# Side-chain swaps in an antibody against a ParE-like toxin

The target was a Terrabacteria group protein containing a ParE-like toxin domain of a type II toxin-antitoxin system.

Target sequence: MPWRGQAVPRYNKRRKKLPLEVQRALNDVQTAILKDPFVGEKKRGALSSVWVEKFRAQDDQYLVAYEIDEKVQTVTFLDIGQHENFYRDLERYRKTRQSGE

Starting antibody Fv, with heavy (HC) and light (LC) chains each numbered sequentially: VH: EVQLVESGGGLVQPGGSLRLSCATSGFTFDDYFMSWVRQAPGKGLVWIGEVSPDGSYTNYTPSLKDQFTISRDNAKNTLYLQMNSLRAEDTAVYYCTRDPPWLPPLGSLALDYWGQGTLVTVSS VL: DIQMTQSPSSLSASVGDRVTITCRASQDIDLQLNWYQQKPGKAPKLLIYYADYLESGVPSRFSGSGSGTDFTFTISSLQPEDIATYYCQQSYDFIFTFGQGTKLEIK

The two are predicted to dock like this:
Amino acid sequence: MPWRGQAVPRYNKRRKKLPLEVQRALNDVQTAILKDPFVGEKKRGALSSVWVEKFRAQDDQYLVAYEIDEKVQTVTFLDIGQHENFYRDLERYRKTRQSGE
Amino acid sequence: EVQLVESGGGLVQPGGSLRLSCATSGFTFDDYFMSWVRQAPGKGLVWIGEVSPDGSYTNYTPSLKDQFTISRDNAKNTLYLQMNSLRAEDTAVYYCTRDPPWLPPLGSLALDYWGQGTLVTVSS
Amino acid sequence: DIQMTQSPSSLSASVGDRVTITCRASQDIDLQLNWYQQKPGKAPKLLIYYADYLESGVPSRFSGSGSGTDFTFTISSLQPEDIATYYCQQSYDFIFTFGQGTKLEIK
Repeated sequence: MPWRGQAVPRYNKRRKKLPLEVQRALNDVQTAILKDPFVGEKKRGALSSVWVEKFRAQDDQYLVAYEIDEKVQTVTFLDIGQHENFYRDLERYRKTRQSGE
Repeated sequence: EVQLVESGGGLVQPGGSLRLSCATSGFTFDDYFMSWVRQAPGKGLVWIGEVSPDGSYTNYTPSLKDQFTISRDNAKNTLYLQMNSLRAEDTAVYYCTRDPPWLPPLGSLALDYWGQGTLVTVSS
Repeated sequence: DIQMTQSPSSLSASVGDRVTITCRASQDIDLQLNWYQQKPGKAPKLLIYYADYLESGVPSRFSGSGSGTDFTFTISSLQPEDIATYYCQQSYDFIFTFGQGTKLEIK
């Protein structure tokens, strides 16, 4: 049974810039994550609360980062992108948000 | 097609209790959160609360949480609202609403289908 | 608690007019704002979600815009069947809070 899904503005902004075929593939990945959030890879270190799922579209590999809140049965999508720099960019983004007032 | 049919409304005295039902069809019921919304005569919409697809999580408008209990029976495709200690201010049309877990693209929580409502009148 | 305030409370307009209704949130709700139409004697109907996405089957004359605290609902060319009360609603804090409604009448 599906969990509730939401996204931070960064996710929706980056999703909107993807090619339409990638967005369609991402819809299927989002649906699958919402039906079972725990099948993704839980990250460690600075991203220890973050889960990642990978998928392919148009011969490229994409990564989806999300967090799970079991208390309210909600998945929050954090980031979508390509390449290994994905984790470094996400880590930098989260440090800025955690330090900000 | 998607159908939500509320029942169980009627006249009830102050302090009384009432249980509303919402029979659903035309969609996979246990893929959705479900909500109740009420509207007093000539007034606006007030969200009462919701229940998760498996029934394990409920959430309510804080001022209403002690008075109302939302539940569901997925084997019967039916949503329920238990109303207790009713007062005149609880007189309203009560709507059953479908509450998708997400809408594409990922975004807001919205109530995409509504029943036609059932009237509850609390009067001496 | 997040409070939603609509303006105006009511308005009258002629067929073909551009109609604008505003909704203000008491705090930043990002894009978590929906618009509903309720025709007289009928149940509400979702028109717009996530500030500016049209629900399936909704005519293109309806649109939404805004973010943060200030949101706008627009009917580009009013039709007779658009007589209704319009509600904004936020879901940012997982509690669905409606505005008080805007009653739209045709002259």

Every structure and effect described here came from computational prediction rather than measurement.

(1) The first mutant was HC E50Y+W102T. HC E50 had formed a salt bridge with target R4, and HC W102 had rested on target G5 and L34. Predicted affinity stayed about the same, so the starting design remained the parent. Both new residues only grazed the target, and LC Y50 lost its hydrogen bond to target N12. Apparently neither original side chain was essential in this pose.

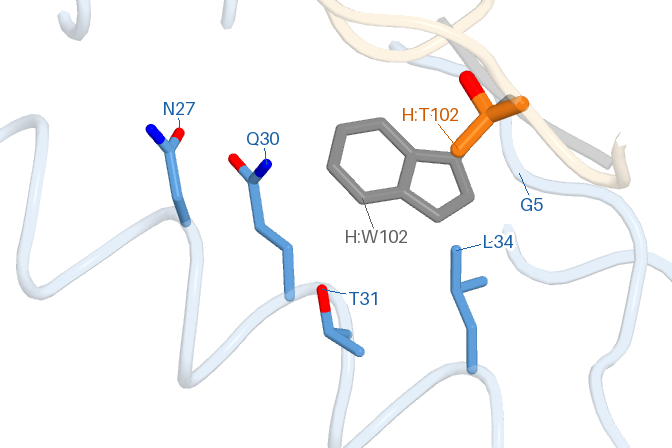
HC W102T near target G5, Q30 and L34, with the old side chain gray, the new one orange and target residues blue. Each close-up shows one of several predicted models, with close polar atoms joined by dashes; the description keeps to bonds found in a majority of the models.

(2) HC D31M+F33R replaced an aspartate that brushed target P2 and a phenylalanine lying against target R4. With these swaps, the antibody became a far weaker predicted binder. No reliable pose emerged, although placing an arginine beside target R4 may have caused charge repulsion.

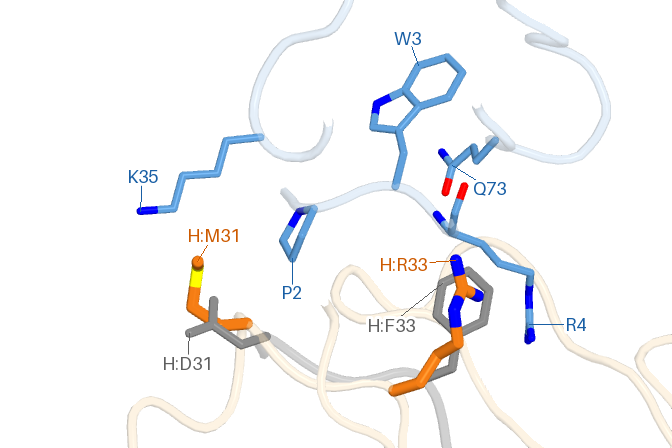
HC D31M+F33R near target P2, W3 and R4.

(3) HC D30M+S52H changed an aspartate touching target M1 and a serine at the edge of target Q73. The modelled interaction was greatly weakened. The complex could not be placed with confidence, so crowding by the larger side chains was only a possible explanation.

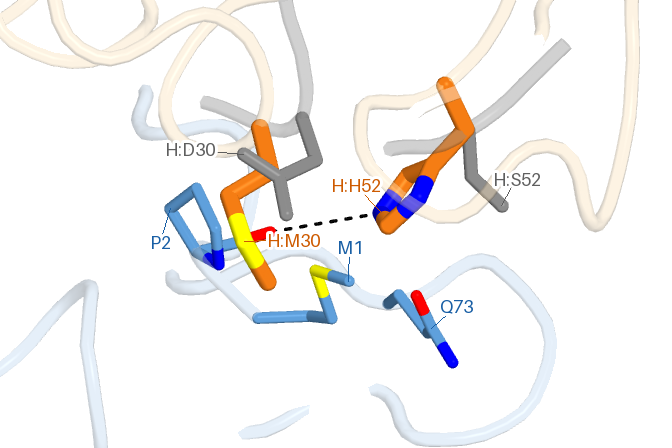
HC D30M+S52H beside target M1, P2 and Q73.

(4) HC P100L+P101S replaced neighboring prolines in CDR-H3. Their backbones had hydrogen-bonded to target R4 and G5, respectively, and HC P101 had also touched target P2. Against the parent, predicted binding was weaker. The pose was uncertain, but proline restricts backbone motion, and removing both may have loosened the loop.

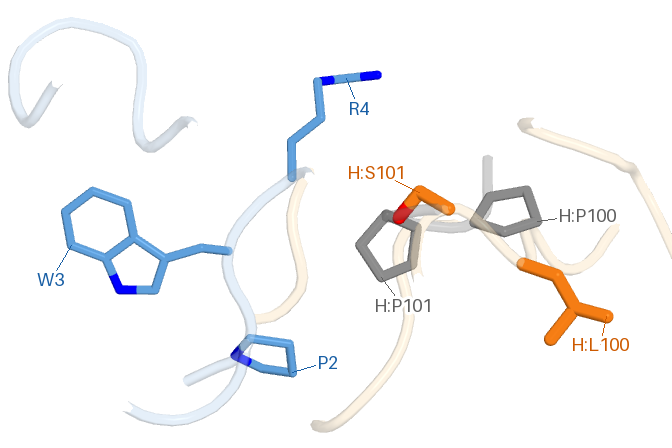
HC P100L+P101S with target P2, W3 and R4.

(5) HC F33Q+P100D altered two partners of target R4: the ring that lay against it and the proline whose backbone bonded to it. The prediction made this pair a loser by a wide margin. There was no dependable pose to inspect. Any attraction between the new aspartate and the arginine presumably failed to make up for lost packing or loop stiffness.

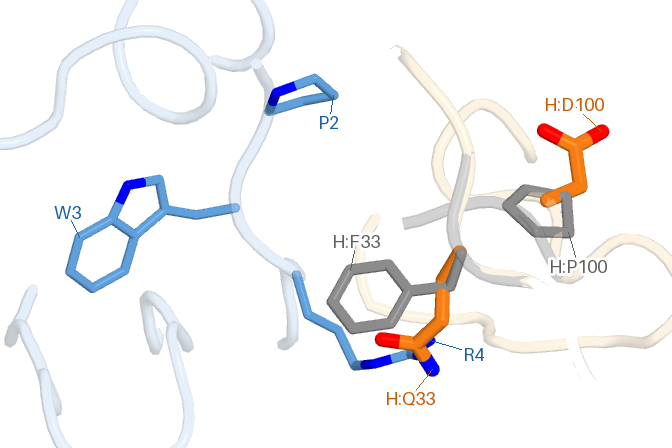
HC F33Q+P100D laid onto the parent's pose, near target P2, W3 and R4.

(6) HC F33Y+L106V added a hydroxyl to the ring beside target R4 and shortened a leucine that had touched target Q30 and F77, its backbone bonded to target N12. Incorporating the pair reduced predicted affinity. The geometry was unresolved, and neither swap could be blamed alone, but even chemically conservative changes carried a cost.

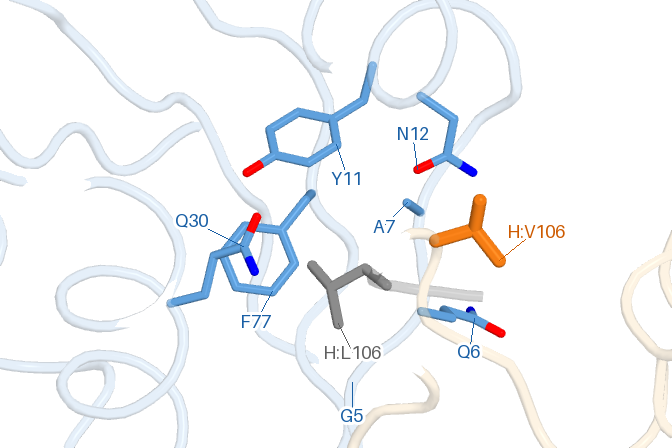
HC L106V among target N12, Q30 and F77.

(7) HC P53S+L106R replaced a proline resting on target M1 and P2, together with the same leucine near target N12, Q30 and F77. Predicted affinity rose sharply, and this mutant became the parent. HC S53 kept the proline's contacts and added a hydrogen bond to the backbone of target P2. HC R106 lay against target N12 and bonded backbone to backbone with target A7, as HC S108 now did with target G5. Some LC contacts were lost. Better pairing with the target's backbone probably drove the gain, though the two swaps' contributions could not be separated.

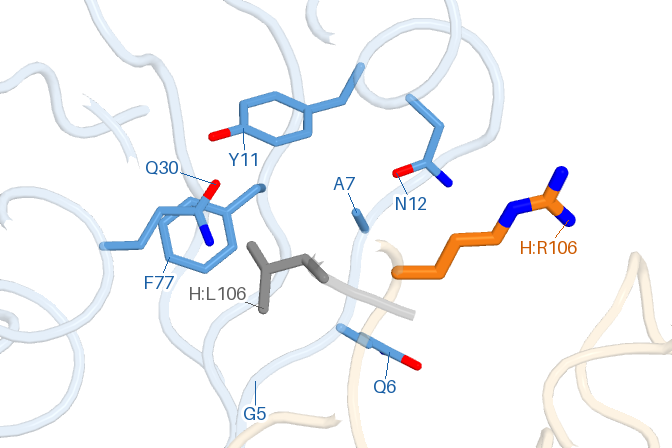
HC L106R near target A7, N12, Q30 and F77.

(8) HC D31E+S53H lengthened an aspartate now sitting against target P2 and replaced the serine bonded to that residue's backbone. The antibody became a far weaker binder in the prediction. HC E31 still touched target P2, but HC H53 kept only target M1. CDR-H3 backbone bonds to target G5 and A7 also disappeared, while new LC contacts formed. The bulky histidine may have fitted poorly and shifted the interface.

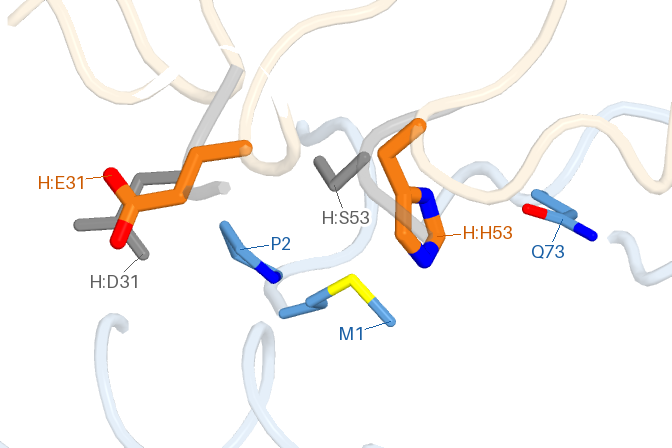
HC D31E+S53H beside target M1, P2 and Q73.

(9) HC D30S + LC F94Y changed an aspartate on target M1 and a phenylalanine on target V72 and T74. The computed interaction was strengthened, and both swaps were carried forward. Those contacts survived, and LC Y94 added a hydrogen bond to target Q6. Tyrosine can keep a ring's packing while reaching a polar neighbor, a plausible source of the gain, although the serine may also have helped.

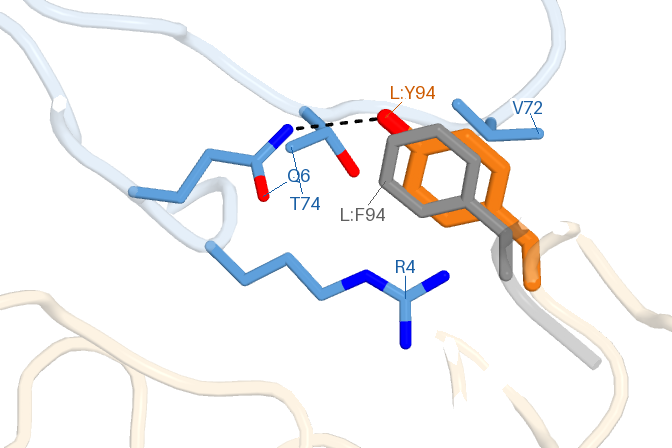
LC F94Y with target Q6, V72 and T74.

(10) HC S52G+R106P replaced a serine that by then hydrogen-bonded to target Q73, and the arginine contacting target A7 and N12. Compared with the parent, this mutant was predicted to be weaker. HC G52 scarcely reached target Q73. HC P106 touched target R15 and bonded through its backbone to target N12, but the bond to target A7 was gone. Proline lacks a backbone NH and may have reshaped the loop unfavorably.

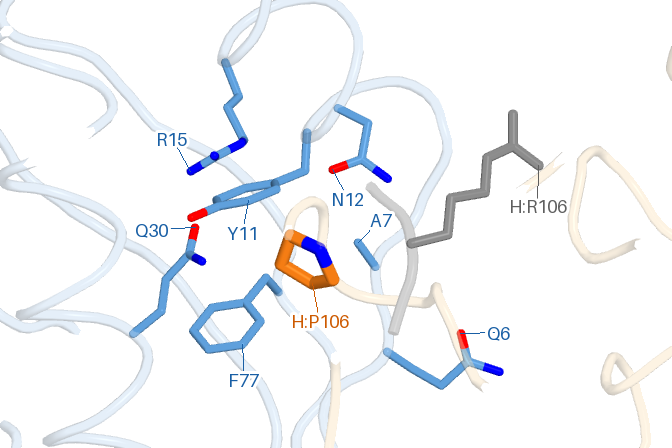
HC R106P near target A7, N12 and R15.

(11) HC D54L+P105Q exchanged an aspartate against target M1 and a proline that skimmed target N12. The pair was a heavy loser for predicted binding. With no trustworthy pose, contacts could not explain the loss.

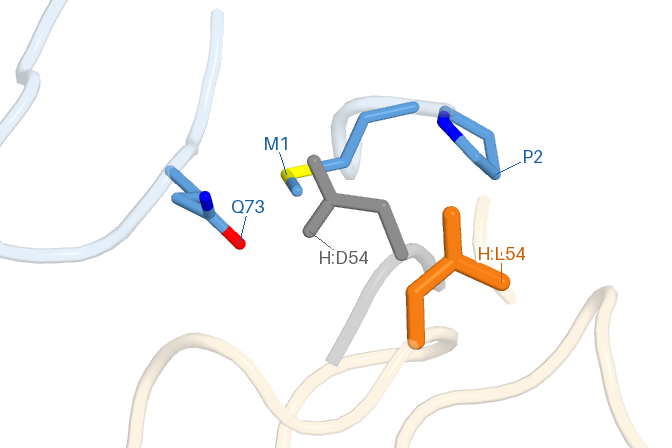
HC D54L beside target M1, P2 and Q73.

(12) HC S52G+D99V replaced the serine bonded to target Q73 and an aspartate salt-bridged to target R4. Incorporating these swaps boosted predicted affinity, giving a new parent. Both new residues made only marginal contact, so the contacts did not explain the gain. HC E50 still paired with target R4, perhaps making a second acid unnecessary. HC S52G had now appeared in both a loss and a gain, showing how little a paired result can say about one swap.

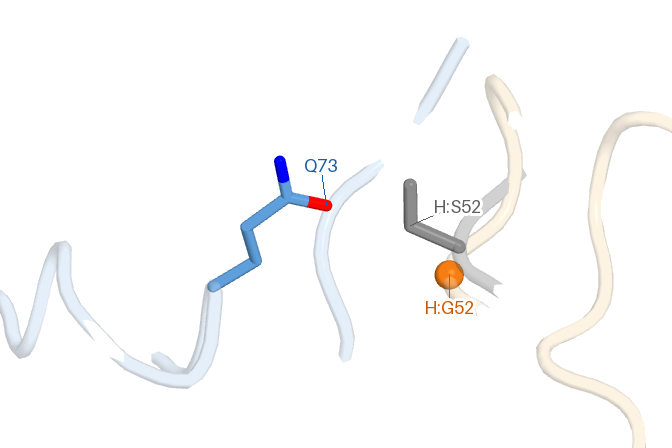
HC S52G next to target Q73.

(13) LC Y50H+Y94L changed two tyrosines. LC Y50 had hydrogen-bonded to target N12 and the backbone of target A7, while LC Y94 had bonded to target Q6 and covered target V72 and T74. Predicted affinity fell steeply. LC H50 only brushed target N12, LC L94 retained just target V72, and neighboring contacts with target Q6 and P9 vanished. The shorter replacements probably could not reach the tyrosines' polar partners.

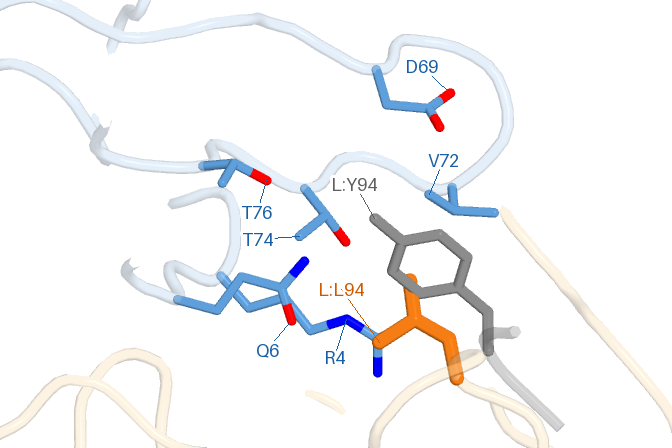
LC Y94L among target Q6, V72 and T74.

(14) HC S30K+R106S replaced a serine on target M1 and an arginine that, in this parent, both leaned on target N12 and bonded to it through its own backbone. The antibody was predicted to bind about as tightly as before, and the parent was kept. HC K30 still touched target M1, and HC S106 preserved the backbone bond. This suggested that the arginine's length and charge were dispensable.

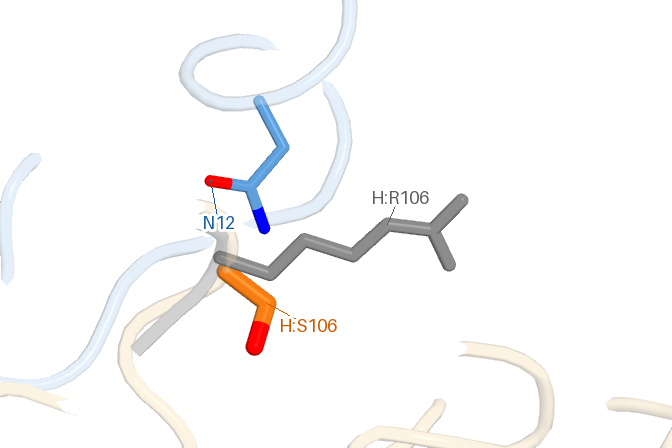
HC R106S next to target N12.

(15) HC S53P+R106P put prolines in place of the serine bonded to the backbone of target P2 and the arginine bonded to target N12. The modelled interaction was severely weakened. Both hydrogen bonds disappeared, as did the one from HC S56 to target Q73. HC P106 moved against target Y11, and other CDR-H3 contacts rearranged. Proline's rigidity and inability to donate a hydrogen bond were likely causes.

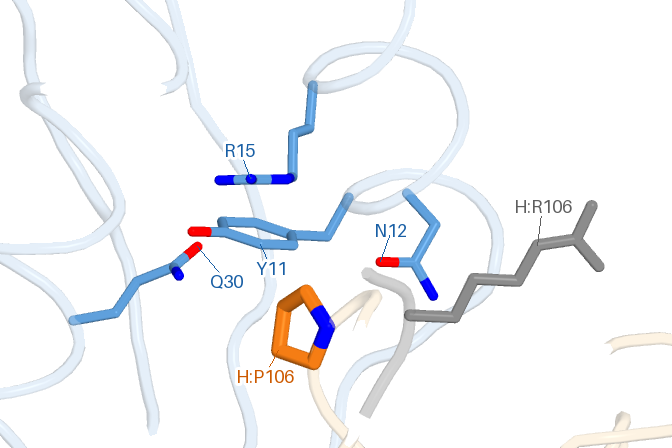
HC R106P near target Y11, N12 and R15.

(16) HC W102Y + LC Y94N changed a tryptophan now spanning target G5, Q6, A7, Q30 and F77, and the tyrosine engaging target Q6, V72 and T74. Relative to the parent, predicted binding was far weaker. HC Y102 reached the same residues as the tryptophan, whereas LC N94 held only target V72. That pointed toward the LC swap, although the smaller HC ring might also have packed less well.

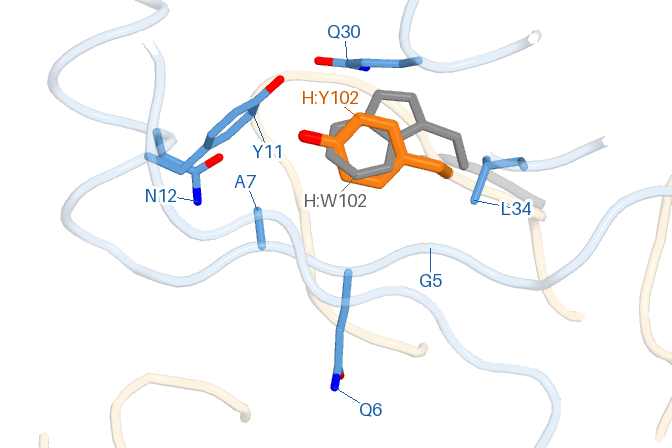
HC W102Y with target G5, Q6, A7 and Q30.

The best design overall was mutant 12, carrying HC D30S+S52G+P53S+D99V+L106R and LC F94Y. It was predicted to bind far better than the starting antibody, with a confidently modelled interface.

Final sequence: VH: EVQLVESGGGLVQPGGSLRLSCATSGFTFSDYFMSWVRQAPGKGLVWIGEVGSDGSYTNYTPSLKDQFTISRDNAKNTLYLQMNSLRAEDTAVYYCTRVPPWLPPRGSLALDYWGQGTLVTVSS VL: DIQMTQSPSSLSASVGDRVTITCRASQDIDLQLNWYQQKPGKAPKLLIYYADYLESGVPSRFSGSGSGTDFTFTISSLQPEDIATYYCQQSYDYIFTFGQGTKLEIK

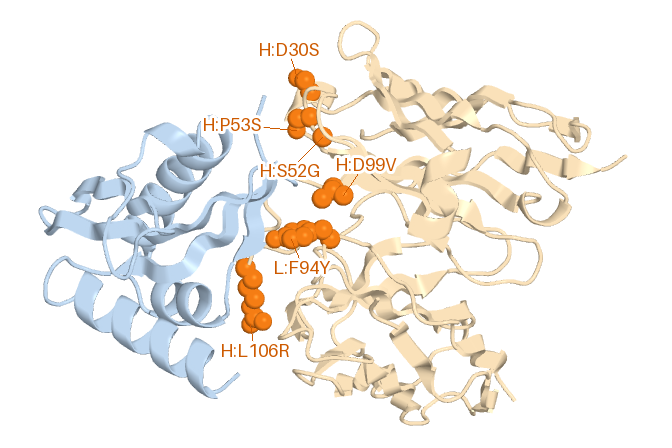
The whole final complex, with the target pale blue, the antibody pale orange and side chains that differ from the start as orange spheres.

The predictions favored a binder that followed the target's N-terminal stretch, from M1 to N12, with hydrogen bonds to its backbone and aromatic rings alongside. A small donor, serine, suited HC position 53 beside target P2. Tyrosines suited LC positions 50 and 94, the first reaching target A7 and N12, the second bonding to target Q6 while covering target V72 and T74. HC F33 and E50 met target R4, and the prolines at HC 100 and 101 probably supported the loop that laid HC W102 across the target's strand.

The predictions were more permissive at HC 30, where serine and lysine were both tolerated, and at HC 106, where arginine or serine could supply a backbone bond. Either salt bridge to target R4 could be given up, though removing both was never tried. They disfavored mutants that replaced HC F33 or the paired prolines, put histidine at HC 52 or 53, put proline at HC 106, or shortened the two LC tyrosines. Because every mutant carried two swaps, each of these single-position preferences remained an inference.